Interviewer: What is the target?

Designer: A bacterial protein of the GIY-YIG nuclease family. The site combines an exposed strand with a nearby stretch of loop and helix.

Interviewer: The target sequence is: MPASTPDQALGGWWLYVLRCADDSLYCGISTDVERRLAEHRSGGPRAARYVRGRAPLQELLRVALPDQPTALRCERWFKSLSRPQKLAVLAGRRVIPHASLKDGCKMGC

The starting minibinder, 79 residues long, is: QEEEEERRRLRAAPIRVSPNYYVIMIYVEEERRGRRRYKAYIIIYDPESGVYVVYQLEVESEEEFLKFFYSIVRAVEQQ

Computed backbone of the complex, before any changes:
């Protein structure tokens, strides 16, 4: 195991999922989830328009990913899910499709 | 905002889940503002491609964490 703390050893990109006050789910990507959450919770111009007025925000999950292209693919994948499918991810019954996160096509290419 | 003394206890165990994947658990118990929280990391690693995904979550009990962890393991085994 690396000597660094788990928070600091990752590839620098994260997908994160929040529950808003109206029980809706918000998903985003960031290199610094703590900063991004503070921005969202402030309700200011840096907060995503969707989450403004939906405080309090509860972090449900964050997923570290190795690079930005992977994070973008993961975000697109999560946003394509129905609400029941999103809830399955949050419960651990459904995982990020590892093969679709690889560079290029790897399904027997 | 506030200063708190964080107490951390690390546990790490790599588990081979299937021919294609390792799942590695890193578990940290933290106390903040009198609330006990468990910060956990679950790494799904594909040694063939070198691609990895790390879940980081906070739960209120070890039981909740373990239920989530074993759900992930079962889901990975079925991929």
């Amino acid at each position: 195991m690396p000597a660094s703390t788990p928070d600091q050893a990752l590839g620098g990109w994260w997908l994160y999922v929040l529950r808003c006050a109206d029980d809706s789910l918000y998903c985003g990507i960031s290199t610094d989830v703590e900063r991004r959450l503070a921005e969202h919770r402030s309700g200011g111009p840096r907060a995503a328009r969707y989450v403004r007025g939906r405080a309090p925000l509860q972090e449900l999950l964050r997923v570290a990913l190795p690079d930005q292209p992977t994070a973008l693919r993961c975000e697109r994948w999560f946003k394509s899910l129905s609400r029941p499918q999103k809830l399955a991810v949050l419960a651990g019954r459904r995982v990020i499709p590892h093969a679709s996160l690889k560079d290029g096509c790897k399904m027997g290419c | 905002q506030e200063e708190e003394e964080e107490r951390r206890r690390l546990r790490a165990a790599p588990i081979r889940v299937s021919p294609n994947y390792y799942v590695i658990m890193i578990y940290v118990e933290e106390e903040r503002r009198g609330r006990r929280r468990y910060k956990a990391y679950i790494i799904i690693y594909d040694p063939e491609s070198g691609v990895y995904v790390v879940y980081q979550l906070e739960v209120e009990s070890e039981e909740e964490f373990l239920k989530f962890f074993y759900s992930i393991v079962r889901a990975v085994e079925q991929q």

How do they meet?

Designer: The binder's fourth strand pairs with the target strand at R62 and A64, while its helix rests against target A91, G92 and V95. All structures and binding effects here come from computation, not experiment.

Interviewer: Tighter or looser binding after Q56D with A75I?

Designer: Looser, by prediction, so the parent sequence stays. Binder Q56 packs against target W14 and pairs backbones with R62, while A75 touches target V95. The variant has no reliable pose, so whether charge or bulk is responsible remains unclear.

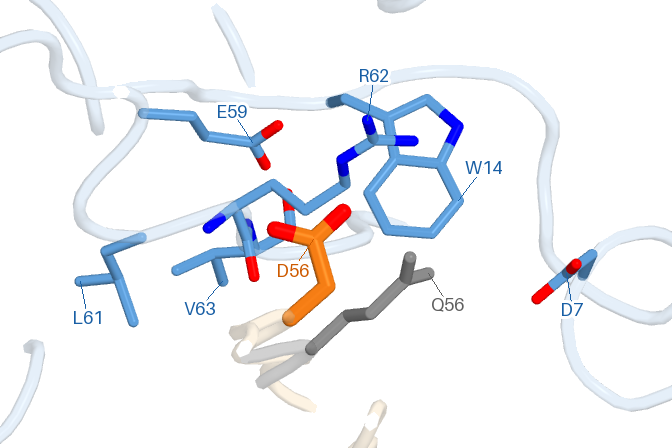
Q56D overlaid on the parent's pose near target W14 and R62, with the old side chain gray, the new one orange and target residues blue. Throughout, dashed lines are the polar contacts of just the one model drawn; the discussion ignores those that don't recur across predictions.

Interviewer: Does V54T with Q56V improve on the parent?

Designer: Yes, predicted binding improves, and both carry forward. Both positions keep their backbone hydrogen bonds. T54 gives up packing against target L10 and A64, while V56 still meets W14. Branched residues favor strands and valine suits an aromatic neighbor, but neither substitution can be credited alone.

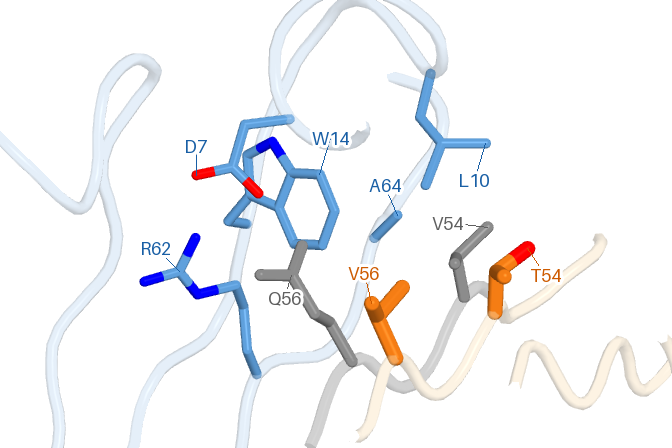
V54T and Q56V near target L10, W14, R62 and A64.

Interviewer: Is S71N a help, a hindrance or neither?

Designer: A predicted help, and it is kept. In the binder's helix, serine only touches target G92. Asparagine also packs against R93 and hydrogen-bonds to the A91 backbone, probably because its amide reaches farther.

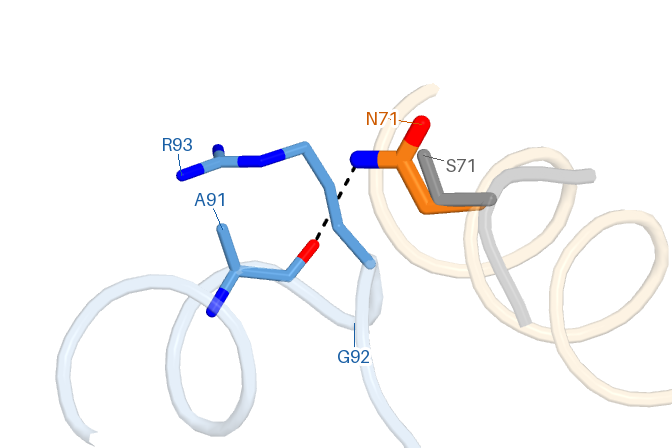
S71N beside target A91, G92 and R93.

Interviewer: Does N71R increase binding, decrease it or leave it unchanged?

Designer: Computed binding decreases, so N71 stays. Arginine makes the same contacts, which leaves the decline unexplained. A flexible positive side chain beside target R93 may be costly.

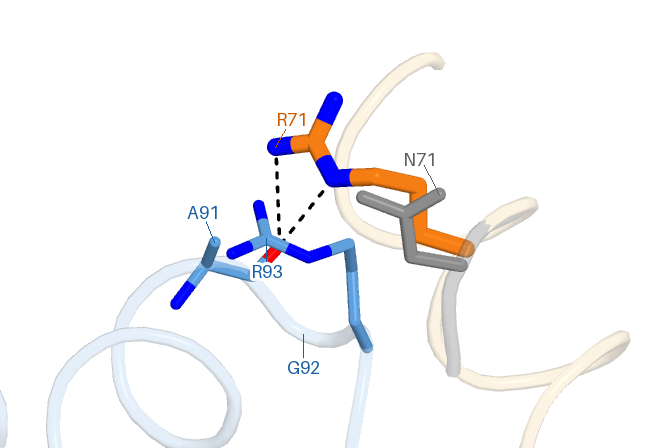
N71R beside target A91, G92 and R93.

Interviewer: What is expected of D46N with V56W?

Designer: Likely impaired binding, so neither is kept. Position 46, on the binder's third strand, trades a salt bridge with target K102 for a hydrogen bond to the L101 backbone. Tryptophan meets target T5 instead of W14, and the pose shifts. Lost charge or added bulk could be responsible.

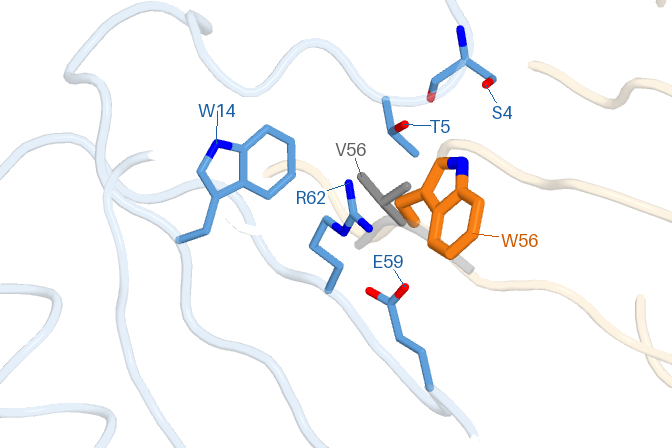
V56W near target T5, W14 and R62.

Interviewer: Tighter or looser with T54F?

Designer: Looser in the model, and T54 remains. The ring adds packing against target P6, L10 and A64, but binder I53 loses target L65, and the helix loses contacts with V95. Local bulk seems to unsettle the fit elsewhere.

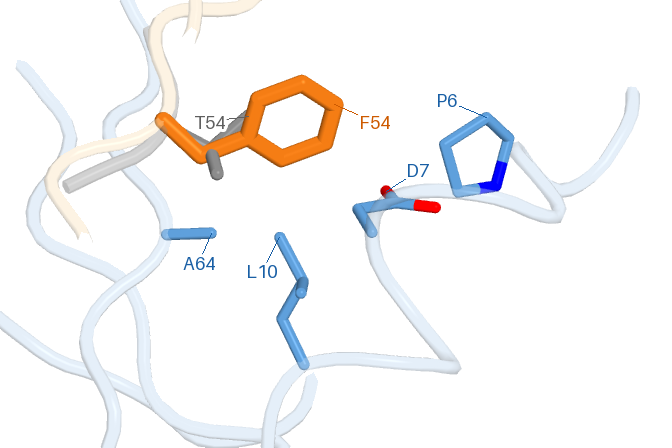
T54F near target P6, L10 and A64.

Interviewer: Does I44V with V53I bind better than the parent?

Designer: Yes, it is predicted to, and it becomes the parent sequence. On the third strand, V44 gives up target V95 but gains a backbone hydrogen bond to H98. On the fourth, I53 adds target I96 and L101 to L65 and H98. It plausibly fills that hydrophobic patch better, though the substitutions aren't separated.

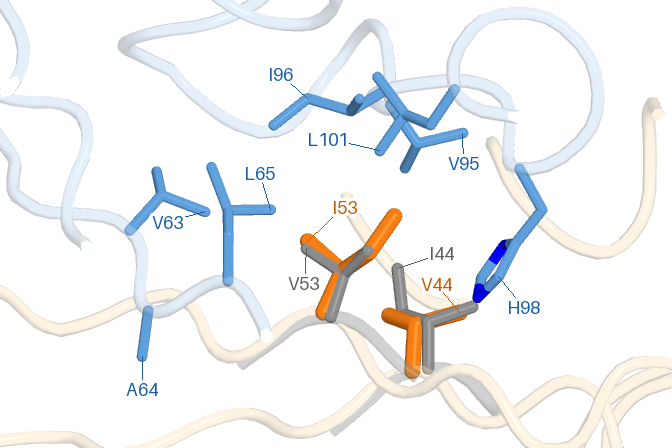
I44V and V53I among target L65, V95, I96, H98 and L101.

Interviewer: What is your verdict on Y55L?

Designer: A large predicted hindrance, so Y55 stays. This fourth-strand tyrosine packs against target L61 and I96 and hydrogen-bonds to the I96 backbone. Leucine lacks both ring and hydroxyl, and no dependable pose emerges, suggesting that tyrosine anchors the interface.

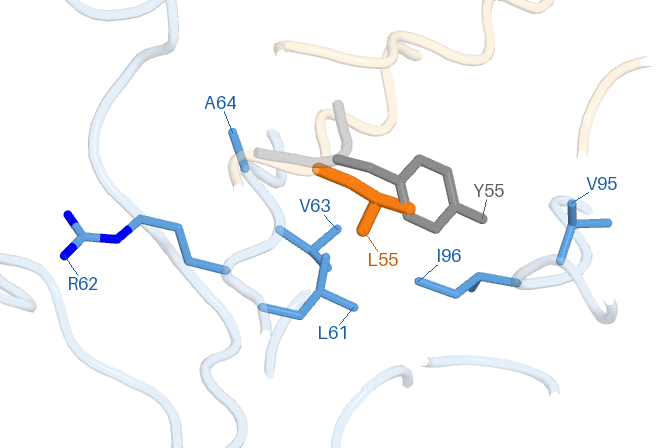
Y55L overlaid on the parent's pose near target L61, V63 and I96.

Interviewer: How would you classify the effect of T54N?

Designer: Decreased binding, as modelled, so it is dropped. The backbone bond to target A64 survives, but the L10 contact that threonine makes in this parent disappears. Asparagine lacks threonine's methyl group and generally suits strands less well.

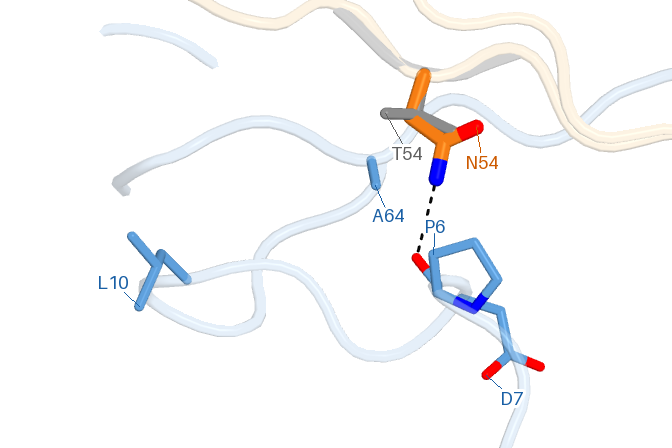
T54N near target L10 and A64.

Interviewer: What is the outlook for V56T?

Designer: Likely much impaired binding, so V56 stays. Threonine keeps its contacts with target R62 but loses W14. The two residues are similar in shape, so exchanging a methyl for a hydroxyl probably spoils a hydrophobic contact.

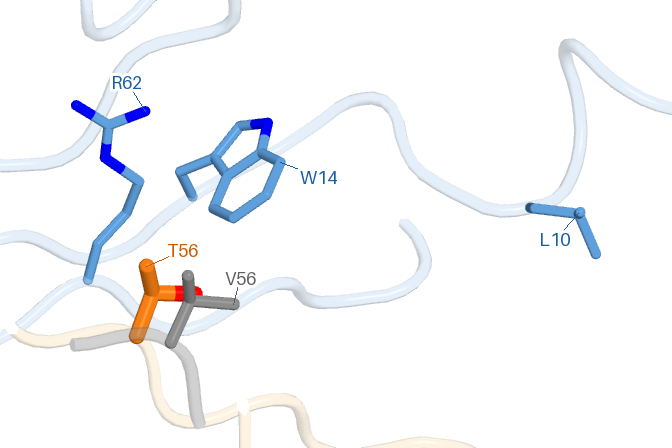
V56T near target L10, W14 and R62.

Interviewer: Tighter or looser after V44L with D46T?

Designer: Far looser, by prediction, and neither is kept. Both parent residues pack against target H98, and V44 also makes a backbone hydrogen bond to it. L44 only grazes target V95, and T46 only grazes H98. Loosening the hold on that histidine may explain the drop.

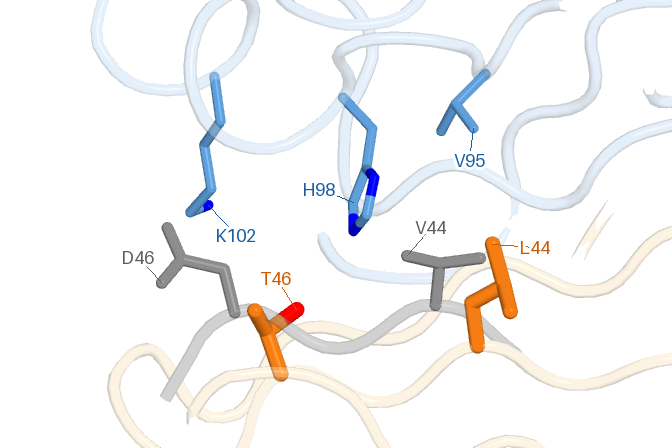
V44L and D46T near target V95, H98 and K102.

Interviewer: Does Y21F improve binding?

Designer: No, predicted binding is on a par, and the parent stands. Either ring packs against target H98 from the binder's second strand, so the hydroxyl looks dispensable.

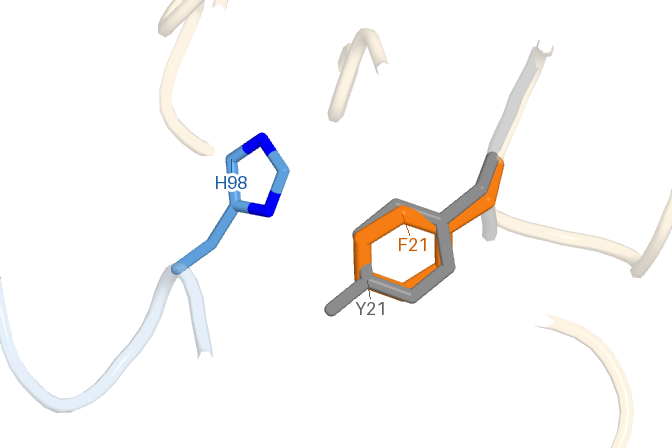
Y21F beside target H98.

Interviewer: Help or hindrance: I26K with Y41F?

Designer: Neither, the prediction says, so the parent stays. Position 26, on the second strand, has no consistent target contact in either version. The third-strand ring at 41 moves from target P6 to L10, and new contacts form with target A9, without evident benefit.

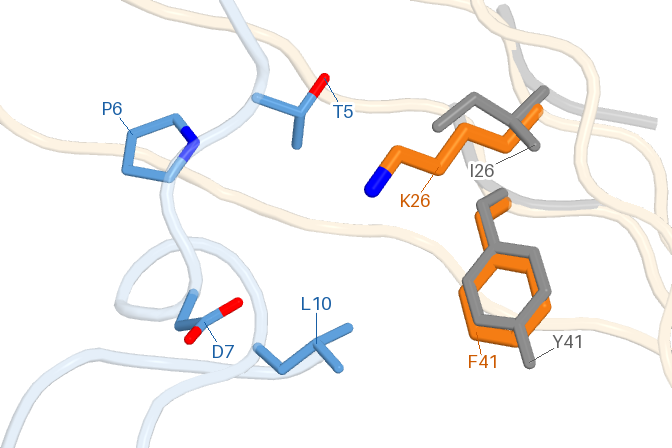
I26K and Y41F near target P6, D7 and L10.

Interviewer: Is binding increased, decreased or unchanged by Y41F with Y52P?

Designer: Essentially unchanged in the model, and neither carries forward. F41 touches target L10 as well as P6. Proline often disrupts strands, but position 52 only brushes target A64 and P66 before and after, which may explain the tolerance.

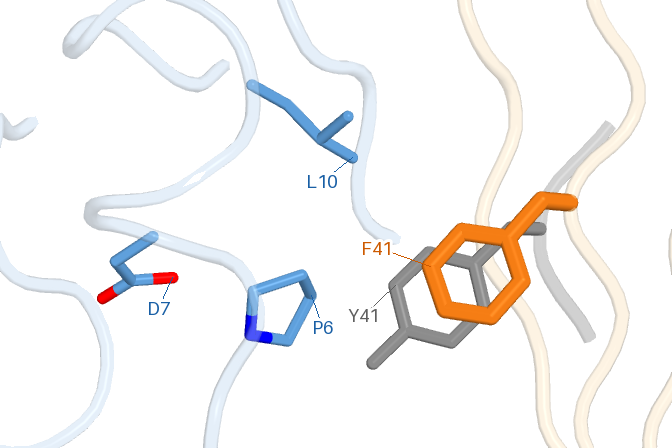
Y41F near target P6, D7 and L10.

Interviewer: What do you expect from L57K?

Designer: Likely improved binding, and it joins the parent sequence. Leucine, on the fourth strand, scarcely reaches target L60 and L61, whereas lysine hydrogen-bonds to the L90 backbone. Binder Q79 also gains a bond to the target I96 backbone, though V44 and V51 lose theirs to H98. Lysine's long reach and donor tip probably help.

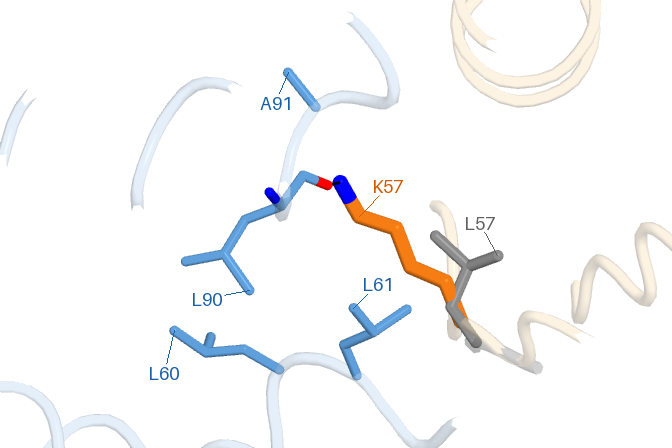
L57K near target L60, L61, L90 and A91.

Interviewer: Tighter or looser with V51M?

Designer: Neither, as computed, so V51 stays. Valine makes only glancing contacts from the fourth strand. Methionine packs against target H98 and L101 and makes a backbone hydrogen bond to H98, but binder Y55 loses target V63, perhaps offsetting the gain.

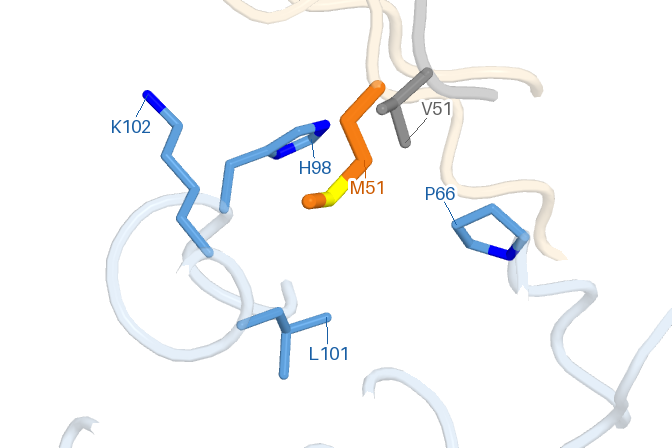
V51M near target P66, H98 and L101.

Interviewer: Does Y41F with Y55L improve on the parent?

Designer: No, predicted binding declines sharply, and both are dropped. F41 loses target P6 and D7. L55 meets only target L61, giving up V63, V95 and I96, hydrogen bond included, and the pose shifts. Y55L is the likelier cause, since it is also damaging alone.

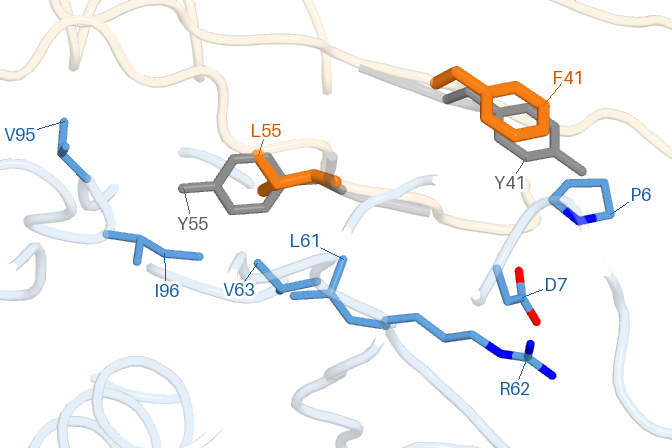
Y41F and Y55L near target P6, D7, L61, V63, V95 and I96.

Interviewer: And your verdict on Y41F with V56P?

Designer: A major predicted hindrance, so the parent stands. In the parent, Y41 touches target P6 and D7, and V56 meets W14 and R62. The variant yields no trustworthy pose. I suspect proline, which lacks the backbone NH for pairing with R62, since Y41F is tolerated in some other combinations.

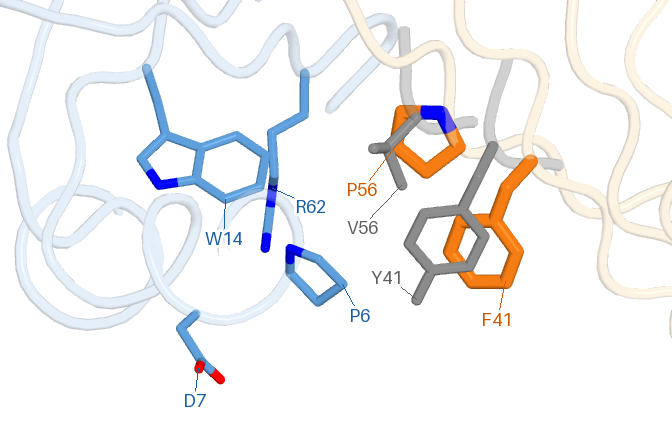
Y41F and V56P near target P6, D7, W14 and R62.

Interviewer: How do you classify A75W?

Designer: Greatly decreased binding, by prediction, so A75 stays. Tryptophan adds target R94 to alanine's V95 contact, but binder V76 and Q79 both lose V95. The large ring probably keeps the helix from settling closely.

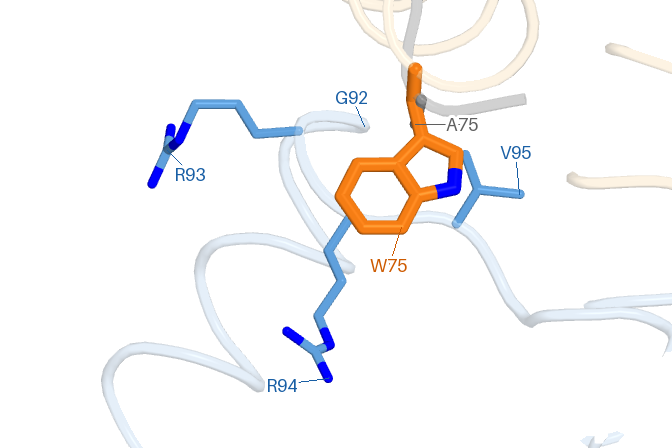
A75W near target G92, R94 and V95.

Interviewer: Which design is best overall?

Designer: The one carrying I44V, V53I, V54T, Q56V, L57K and S71N. It has a confidently modelled interface and is predicted to bind far better than the start.

Its sequence is: QEEEEERRRLRAAPIRVSPNYYVIMIYVEEERRGRRRYKAYIIVYDPESGVYITYVKEVESEEEFLKFFYNIVRAVEQQ

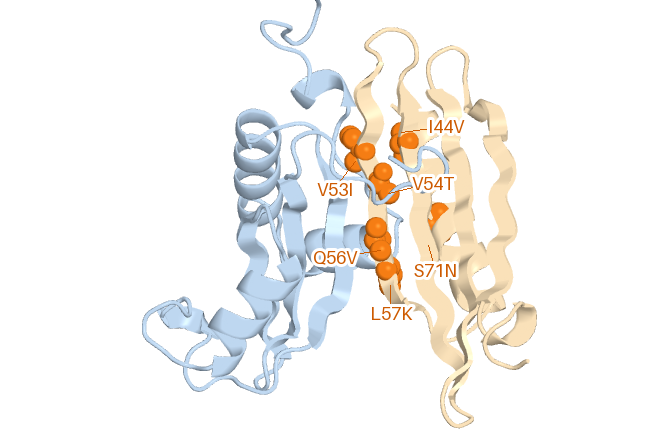
The final complex, with the target pale blue, the binder pale orange and side chains that differ from the start as orange spheres.

Interviewer: What does this target want from a binder?

Designer: The predictions favor a strand paired with target R62 and A64. Along it, they favor isoleucine at 53 for the patch around target L65, compact threonine at 54, tyrosine at 55 to pack and hydrogen-bond with target I96, and hydrophobic valine at 56 against target W14.

They also favor hydrogen-bond donors that reach the target backbone, with binder K57 meeting L90 and N71 meeting A91. Binder V44 and D46 sit against target H98, and a small residue at 75 appears to let the helix lie close to target V95. Positions 21, 41, 51 and 52 look more forgiving.

They disfavor leucine at 55, threonine or proline at 56, phenylalanine or asparagine at 54, arginine at 71 and tryptophan at 75. Extra contact from a bulky side chain tends not to pay here when neighboring residues lose theirs.